Engineer: The target is a DUF1499 domain-containing protein from Hyphomonadaceae: MADYLDFIRLERPSSPNTYLIAPDGLCQSASPDAAPPVFEKSERGLFSTLAELIAQERRWIDVQADPEQYRFKFVAKTPLLGFKDDVDIMILPANPEANDGESGTTLAIYSRSRVGHSDLGANRKRVTALLEKLTTK

The starting design is a 91-residue minibinder: QVRLTRERRRELEIVRRMVERLLEKTSDPELRRMLRRMYRAVQRLRRTGVYTEERARKLREMVLAVISYIYYHLPELEEELEYYMEQIFSQ

In silico complex, binder last:
Amino acid sequence: MADYLDFIRLERPSSPNTYLIAPDGLCQSASPDAAPPVFEKSERGLFSTLAELIAQERRWIDVQADPEQYRFKFVAKTPLLGFKDDVDIMILPANPEANDGESGTTLAIYSRSRVGHSDLGANRKRVTALLEKLTTK
Amino acid sequence: QVRLTRERRRELEIVRRMVERLLEKTSDPELRRMLRRMYRAVQRLRRTGVYTEERARKLREMVLAVISYIYYHLPELEEELEYYMEQIFSQ
């Protein structure tokens, strides 16, 4: 059984080596750095698009995906030095109270480094770049 | 042993340039000692064209030590450090 991140109970370290986007109200113990976009795709459609994008990244390894819970987790690794950042993604309805087709789909992403104090913006840039690719598909 | 592919050689070259630039900018004896040690490790890998996971891990640890040292002791070098680390992460 894959061990996917619990966004609701997530507690972030104080070190400046993490980046979190999440819709309002999801994270009870952490403050997101930014709000995620809302997509007009279904949860299944966004999952499929994201799966394709993740598969194209040769530096993202140990990929786990759950199409029933709309979860991904993977490791971003540099080619030689092997710096590793962990990334967790959860796809969810933008408005869980809305009827089918009345709201879009959104996501939460948490990207964080395994070691060091500062990530020098790497986790933010990874998440931002992924979102840019998603909004153009 | 693992061969240094094009992408691994590019990352190694970024590390080499970082070390040389930081050596030009600092007179701090401890940082210079750390940078010279890292430079020797870089040059060994360049010469042989292969590496082990242990040697890659040791070089990673040297980079982390330099980052930590600059962050706590020489914050005026943070911008220079960030320039090179961004290139490593963005390739």

How does it sit?

Analyst: Every structure and binding outcome here is computed, not measured. Binder helix 1 lies against target T78 and the P79–L81 loop. Helix 3 covers target L81, F83 and V115, while helix 4 reaches target F83, L120, A122 and K125.

Engineer: The first round is S68D/E82Q. Binder S68, in helix 3, grazes target H117, and E82, in helix 4, rests on target L120. Is the variant predicted to be a poorer binder than the start?

Analyst: No, a better one, and it becomes the reference. Q82 adds a hydrogen bond to the L120 backbone, D68 still grazes H117, and binder Y71 now meets H117. A neutral amide may suit the greasy L120 better than a charge, but neither change is tested alone.

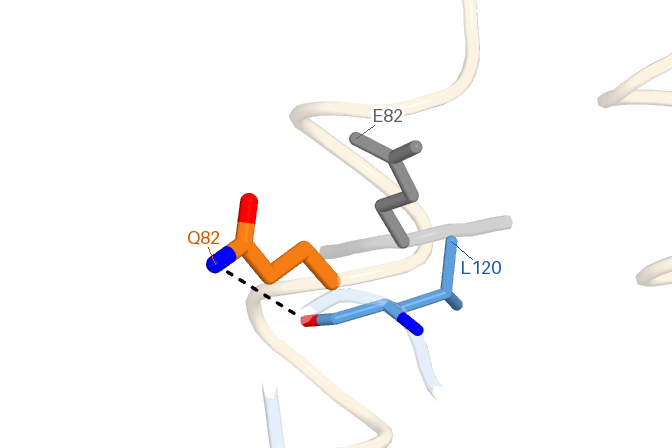
E82Q beside target L120, with the old side chain gray, the new one orange and target residues blue. The close-ups each come from a single predicted structure, whose polar contacts are dashed; the text goes by what most predictions agree on, which may be fewer bonds.

Engineer: Binder R60, in helix 3, lies against target L81 and F83 and hydrogen-bonds to that leucine's backbone. Terminal Q91 brushes target E57 and R59. True or false: R60W/Q91Y strengthens predicted binding.

Analyst: False; it gets far weaker, with no reliable placement on the target. A rigid tryptophan probably cannot copy arginine's reach to the backbone, though Y91 may share the blame.

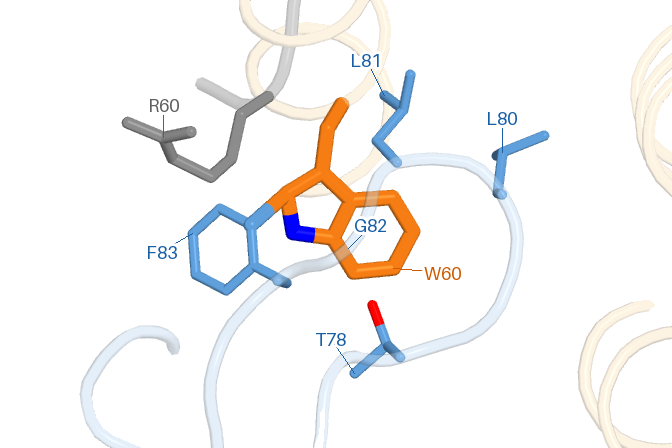
R60W near target L80, L81 and F83.

Engineer: Binder E11, in helix 1, nestles against target T78, L80 and L81, hydrogen-bonding to the threonine and the leucines' backbone. How does E11Q compare with the reference?

Analyst: It is predicted to bind far more weakly, and its position is uncertain. Backbone NH groups in that loop likely favor a carboxylate, and glutamine gives up both the charge and an accepting oxygen.

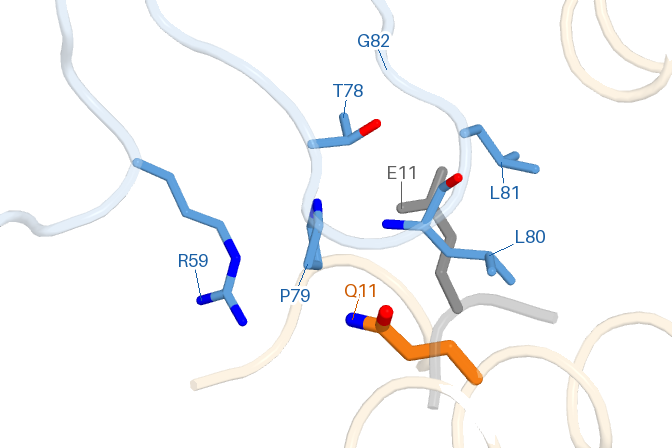
E11Q beside target T78, L80 and L81.

Engineer: Would ordering E11L, which replaces that same loop-binding glutamate, give me a better binder?

Analyst: No, expect a far worse one, with no dependable complex. Leucine matches its greasy neighbors, but its side chain cannot hydrogen-bond, which seems to matter more.

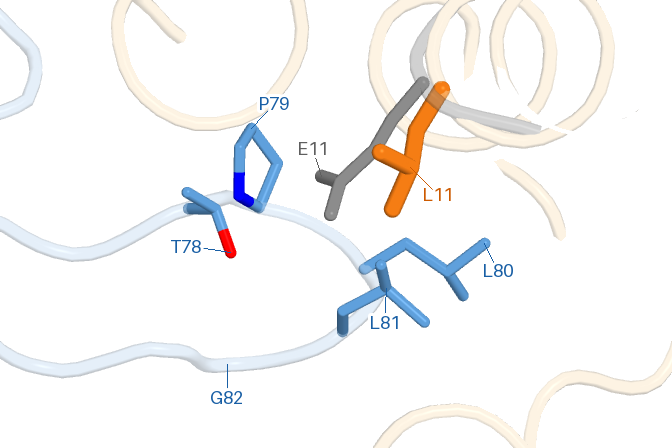
E11L laid onto the earlier design's pose, with target T78 through G82.

Engineer: E11S/Y71W changes that glutamate along with binder Y71, which touches target P16, H117 and S118 from helix 3. Is this a poorer binder?

Analyst: Yes, far poorer in the prediction, and no clear arrangement emerges. Serine is probably too short to replace glutamate's bonds, and it is uncharged. The effect of W71 cannot be separated.

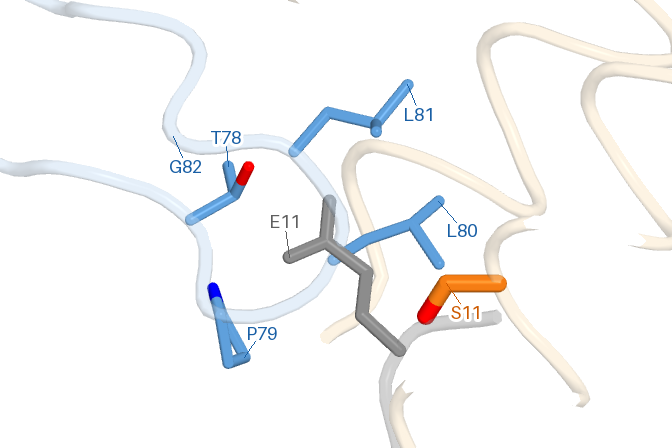
E11S with target T78 through G82.

Engineer: Binder F89, in helix 4, sits against target T78, F83 and A122. True or false: F89H strengthens binding.

Analyst: False; predicted binding is essentially unchanged, so the reference keeps F89. Histidine touches the same residues, suggesting that a smaller, more polar ring suffices. Binder Q82 loses its hydrogen bond to target L120 without evident cost.

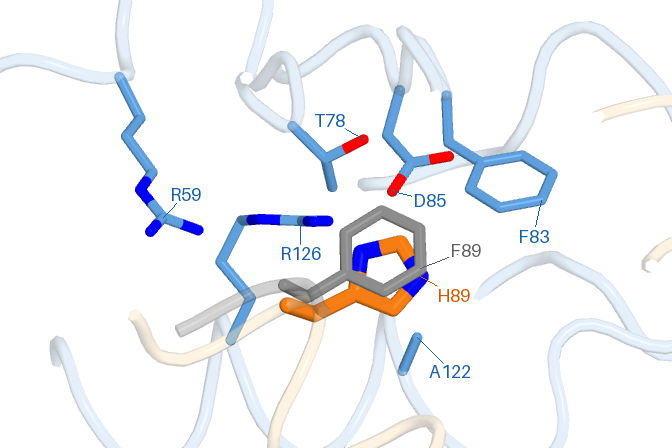
F89H among target T78, F83 and A122.

Engineer: R60K/I67F alters helix 3, where R60 holds target L81 and F83 and I67 touches target L120. Describe its binding against the reference.

Analyst: Computed binding is much weaker, with no trustworthy geometry. Lysine keeps the charge, so arginine's shape and hydrogen bonding may be what count, or F67 may crowd L120.

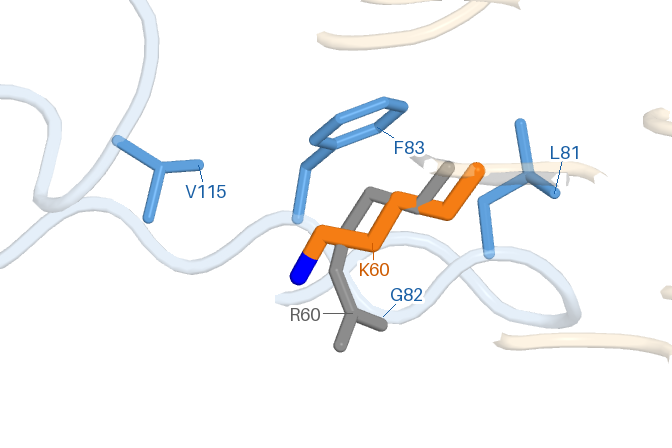
R60K near target L81, F83 and V115.

Engineer: Y71S trims the binder ring lying on target P16, H117 and S118. Would ordering it give me a better binder?

Analyst: Yes, by prediction, and it becomes the reference. S71 makes no lasting target contact, so the contacts don't explain the gain. Perhaps the bulky ring hinders seating elsewhere.

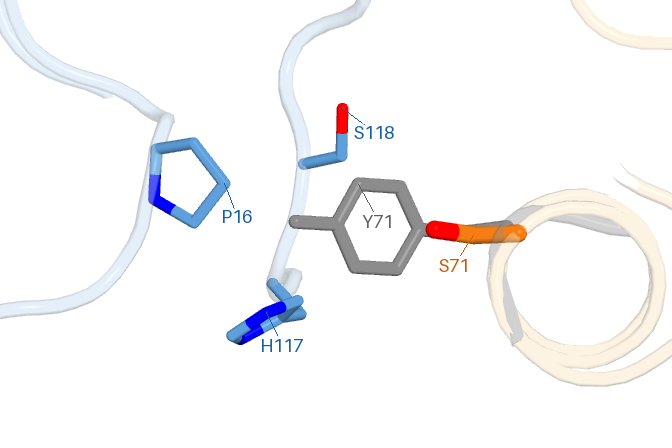
Y71S with target P16, H117 and S118.

Engineer: Binder V15, in helix 1, skims target L81, and the binder's own L81, in helix 4, meets target L120. Is V15Q/L81F a poorer binder than the reference?

Analyst: Yes, it is modelled as far poorer and cannot be placed with confidence. Added polarity at 15 or added bulk at 81 could disturb the packing.

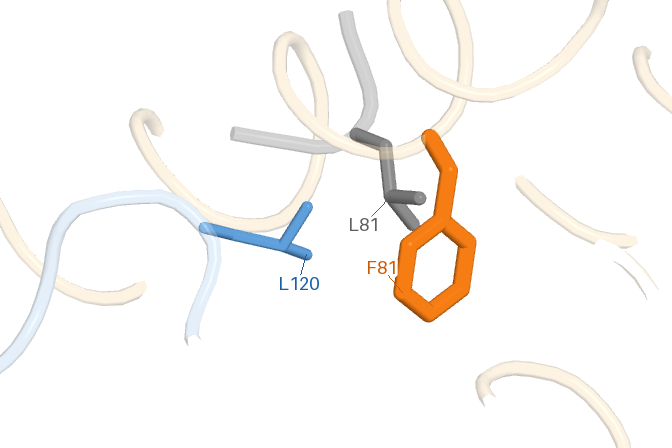
Binder L81F beside target L120.

Engineer: Binder R8, in helix 1, lies along target P79 and L80 and hydrogen-bonds to the proline's backbone. E86, in helix 4, forms a salt bridge with target K125. True or false: R8Q/E86L strengthens binding.

Analyst: True, predicted binding improves, and both changes carry forward. Q8 keeps arginine's contacts, while L86 rests on target A122 and K125. Binder S90 gains a backbone hydrogen bond to target R59, and E11 loses its bond to target T78. Nonpolar packing may outweigh the salt bridge, but either change could be responsible.

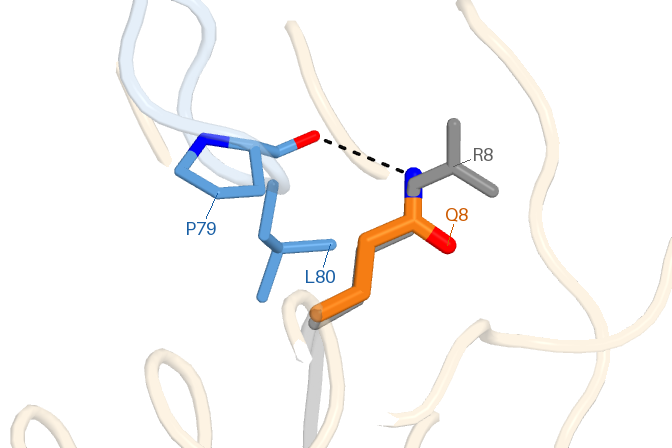
R8Q beside target P79 and L80.

Engineer: Binder I67 and Q82 both touch target L120, with Q82 also bonding to its backbone. How does I67M/Q82F compare with the reference?

Analyst: It is expected to bind far more weakly. F82 touches L120 without the hydrogen bond, M67 has no stable target contact, and binder I88 and S90 lose their backbone bonds to target R59. A poorer fit around L120 may shift helix 4.

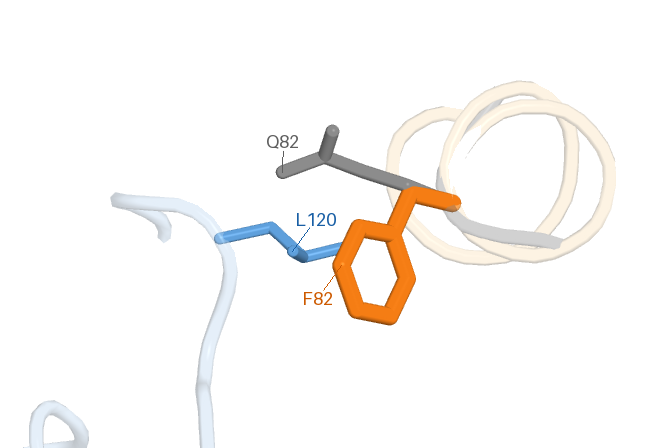
Q82F beside target L120, with the old binder laid onto the new pose.

Engineer: L81F/Q82H also replaces binder residues that rest on target L120. Would ordering it improve on what I have?

Analyst: No, it is predicted to be far worse. H82 touches L120 but lacks the backbone bond, F81 makes no consistent target contact, and binder S90 loses its bond to target R59. Both variants carrying L81F fare badly, which casts suspicion on it without isolating it.

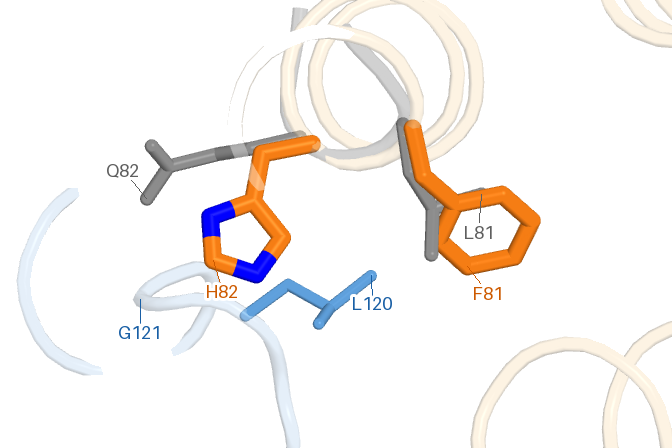
Binder L81F/Q82H near target L120 and G121.

Engineer: In helix 3, A56 just reaches target L80 and L81, and L59 leans on target L81. Is A56H/L59Q a poorer binder?

Analyst: Yes, predicted binding falls. H56 contacts L80 and hydrogen-bonds to its backbone, but Q59 only grazes target L81. Binder S90 trades its bond to target R59 for contact with K125. The lost leucine packing plausibly costs more than the new bond returns.

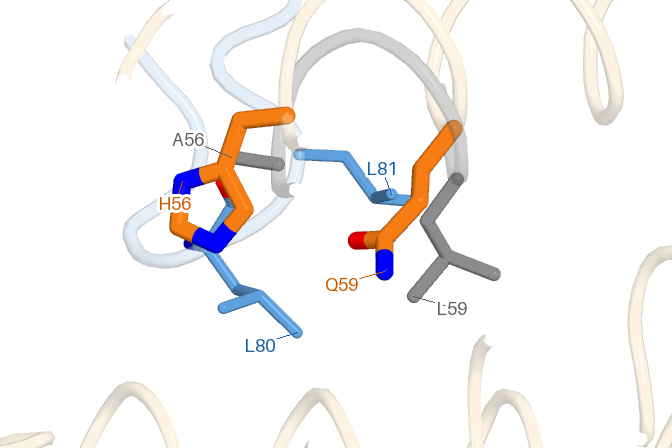
A56H/L59Q beside target L80 and L81.

Engineer: Binder E11 still sits against target T78 and bonds to the backbone of target L80 and L81. True or false: E11P strengthens binding.

Analyst: False; modelled binding is far weaker. P11 touches only L80. Binder Y51 gains a bond to the L80 backbone, but binder E7, R60 and I88 each lose an interaction. Proline removes the carboxylate, the likely problem in every substitution here, and may also distort helix 1.

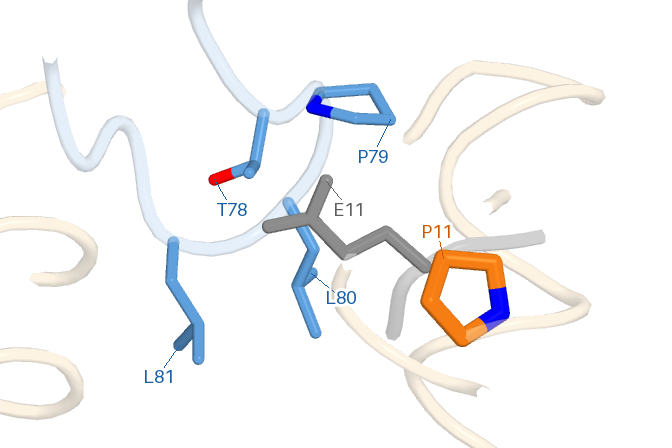
E11P with target T78 through L81.

Engineer: In helix 4, M85 touches target L120, and F89 meets target T78, F83 and A122. Describe how M85Y/F89H binds.

Analyst: It is predicted to bind more tightly and becomes the reference. Y85 spans target F83, D119 and L120, H89 keeps the old ring's contacts, and binder E11 regains its bond to T78. F89H alone is neutral in an earlier background, so tyrosine's broader packing is the likelier cause.

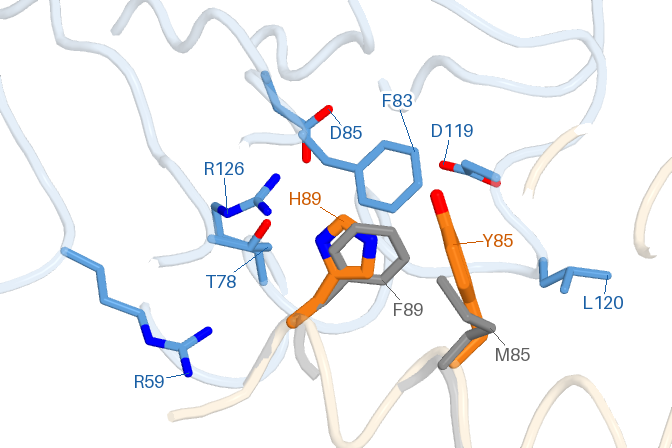
M85Y/F89H among target T78, F83, D119 and L120.

Engineer: A56F/Y85N replaces the alanine at the edge of target L80 and L81 and the tyrosine across target F83, D119 and L120. Would ordering it give me a better binder?

Analyst: No, a far worse one is predicted, with no credible docking. Asparagine probably cannot cover the ring's surface, and F56 may crowd the target loop.

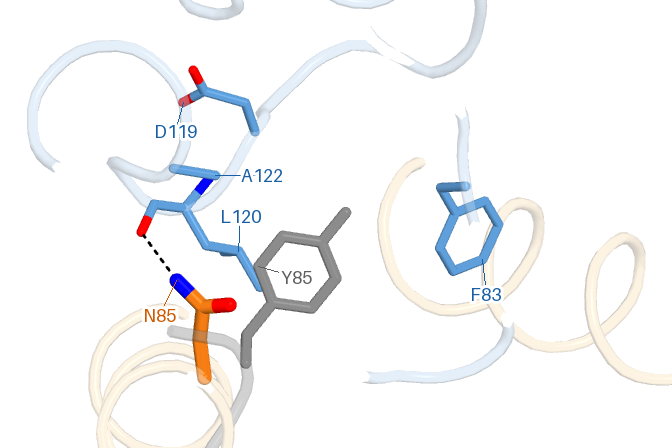
Y85N near target F83, D119 and L120.

Engineer: Which design comes out best?

Analyst: The one carrying R8Q/S68D/Y71S/E82Q/M85Y/E86L/F89H. It is predicted to bind far better than the start, with a confidently modelled interface: QVRLTREQRRELEIVRRMVERLLEKTSDPELRRMLRRMYRAVQRLRRTGVYTEERARKLREMVLAVIDYISYHLPELEEELQYYYLQIHSQ

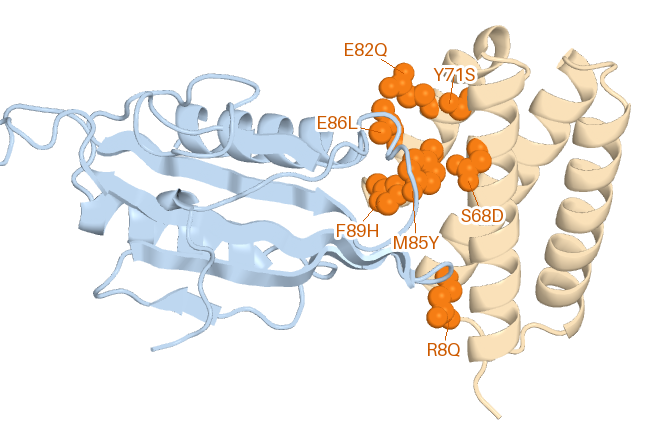
The final complex, with the target pale blue, the binder pale orange and side chains that differ from the start as orange spheres.

Engineer: What does this target want from a binder?

Analyst: The predictions most clearly favor glutamate at binder position 11, bonding to the backbone of target L80 and L81. Mostly from paired changes, they also favor binder R60 and L59 against target L81, and binder I67, L81 and Q82 around target L120. Tyrosine suits binder position 85, bridging target F83 and L120, and either phenylalanine or histidine serves at 89. Binder Q8 and L86 are favored together, and a small serine beats tyrosine at 71.

They argue against replacing E11, even with glutamine. More tentatively, they disfavor swapping R60, putting phenylalanine at binder 67 or 81, rings at 56 or 82, or polar amides at 59 or 85.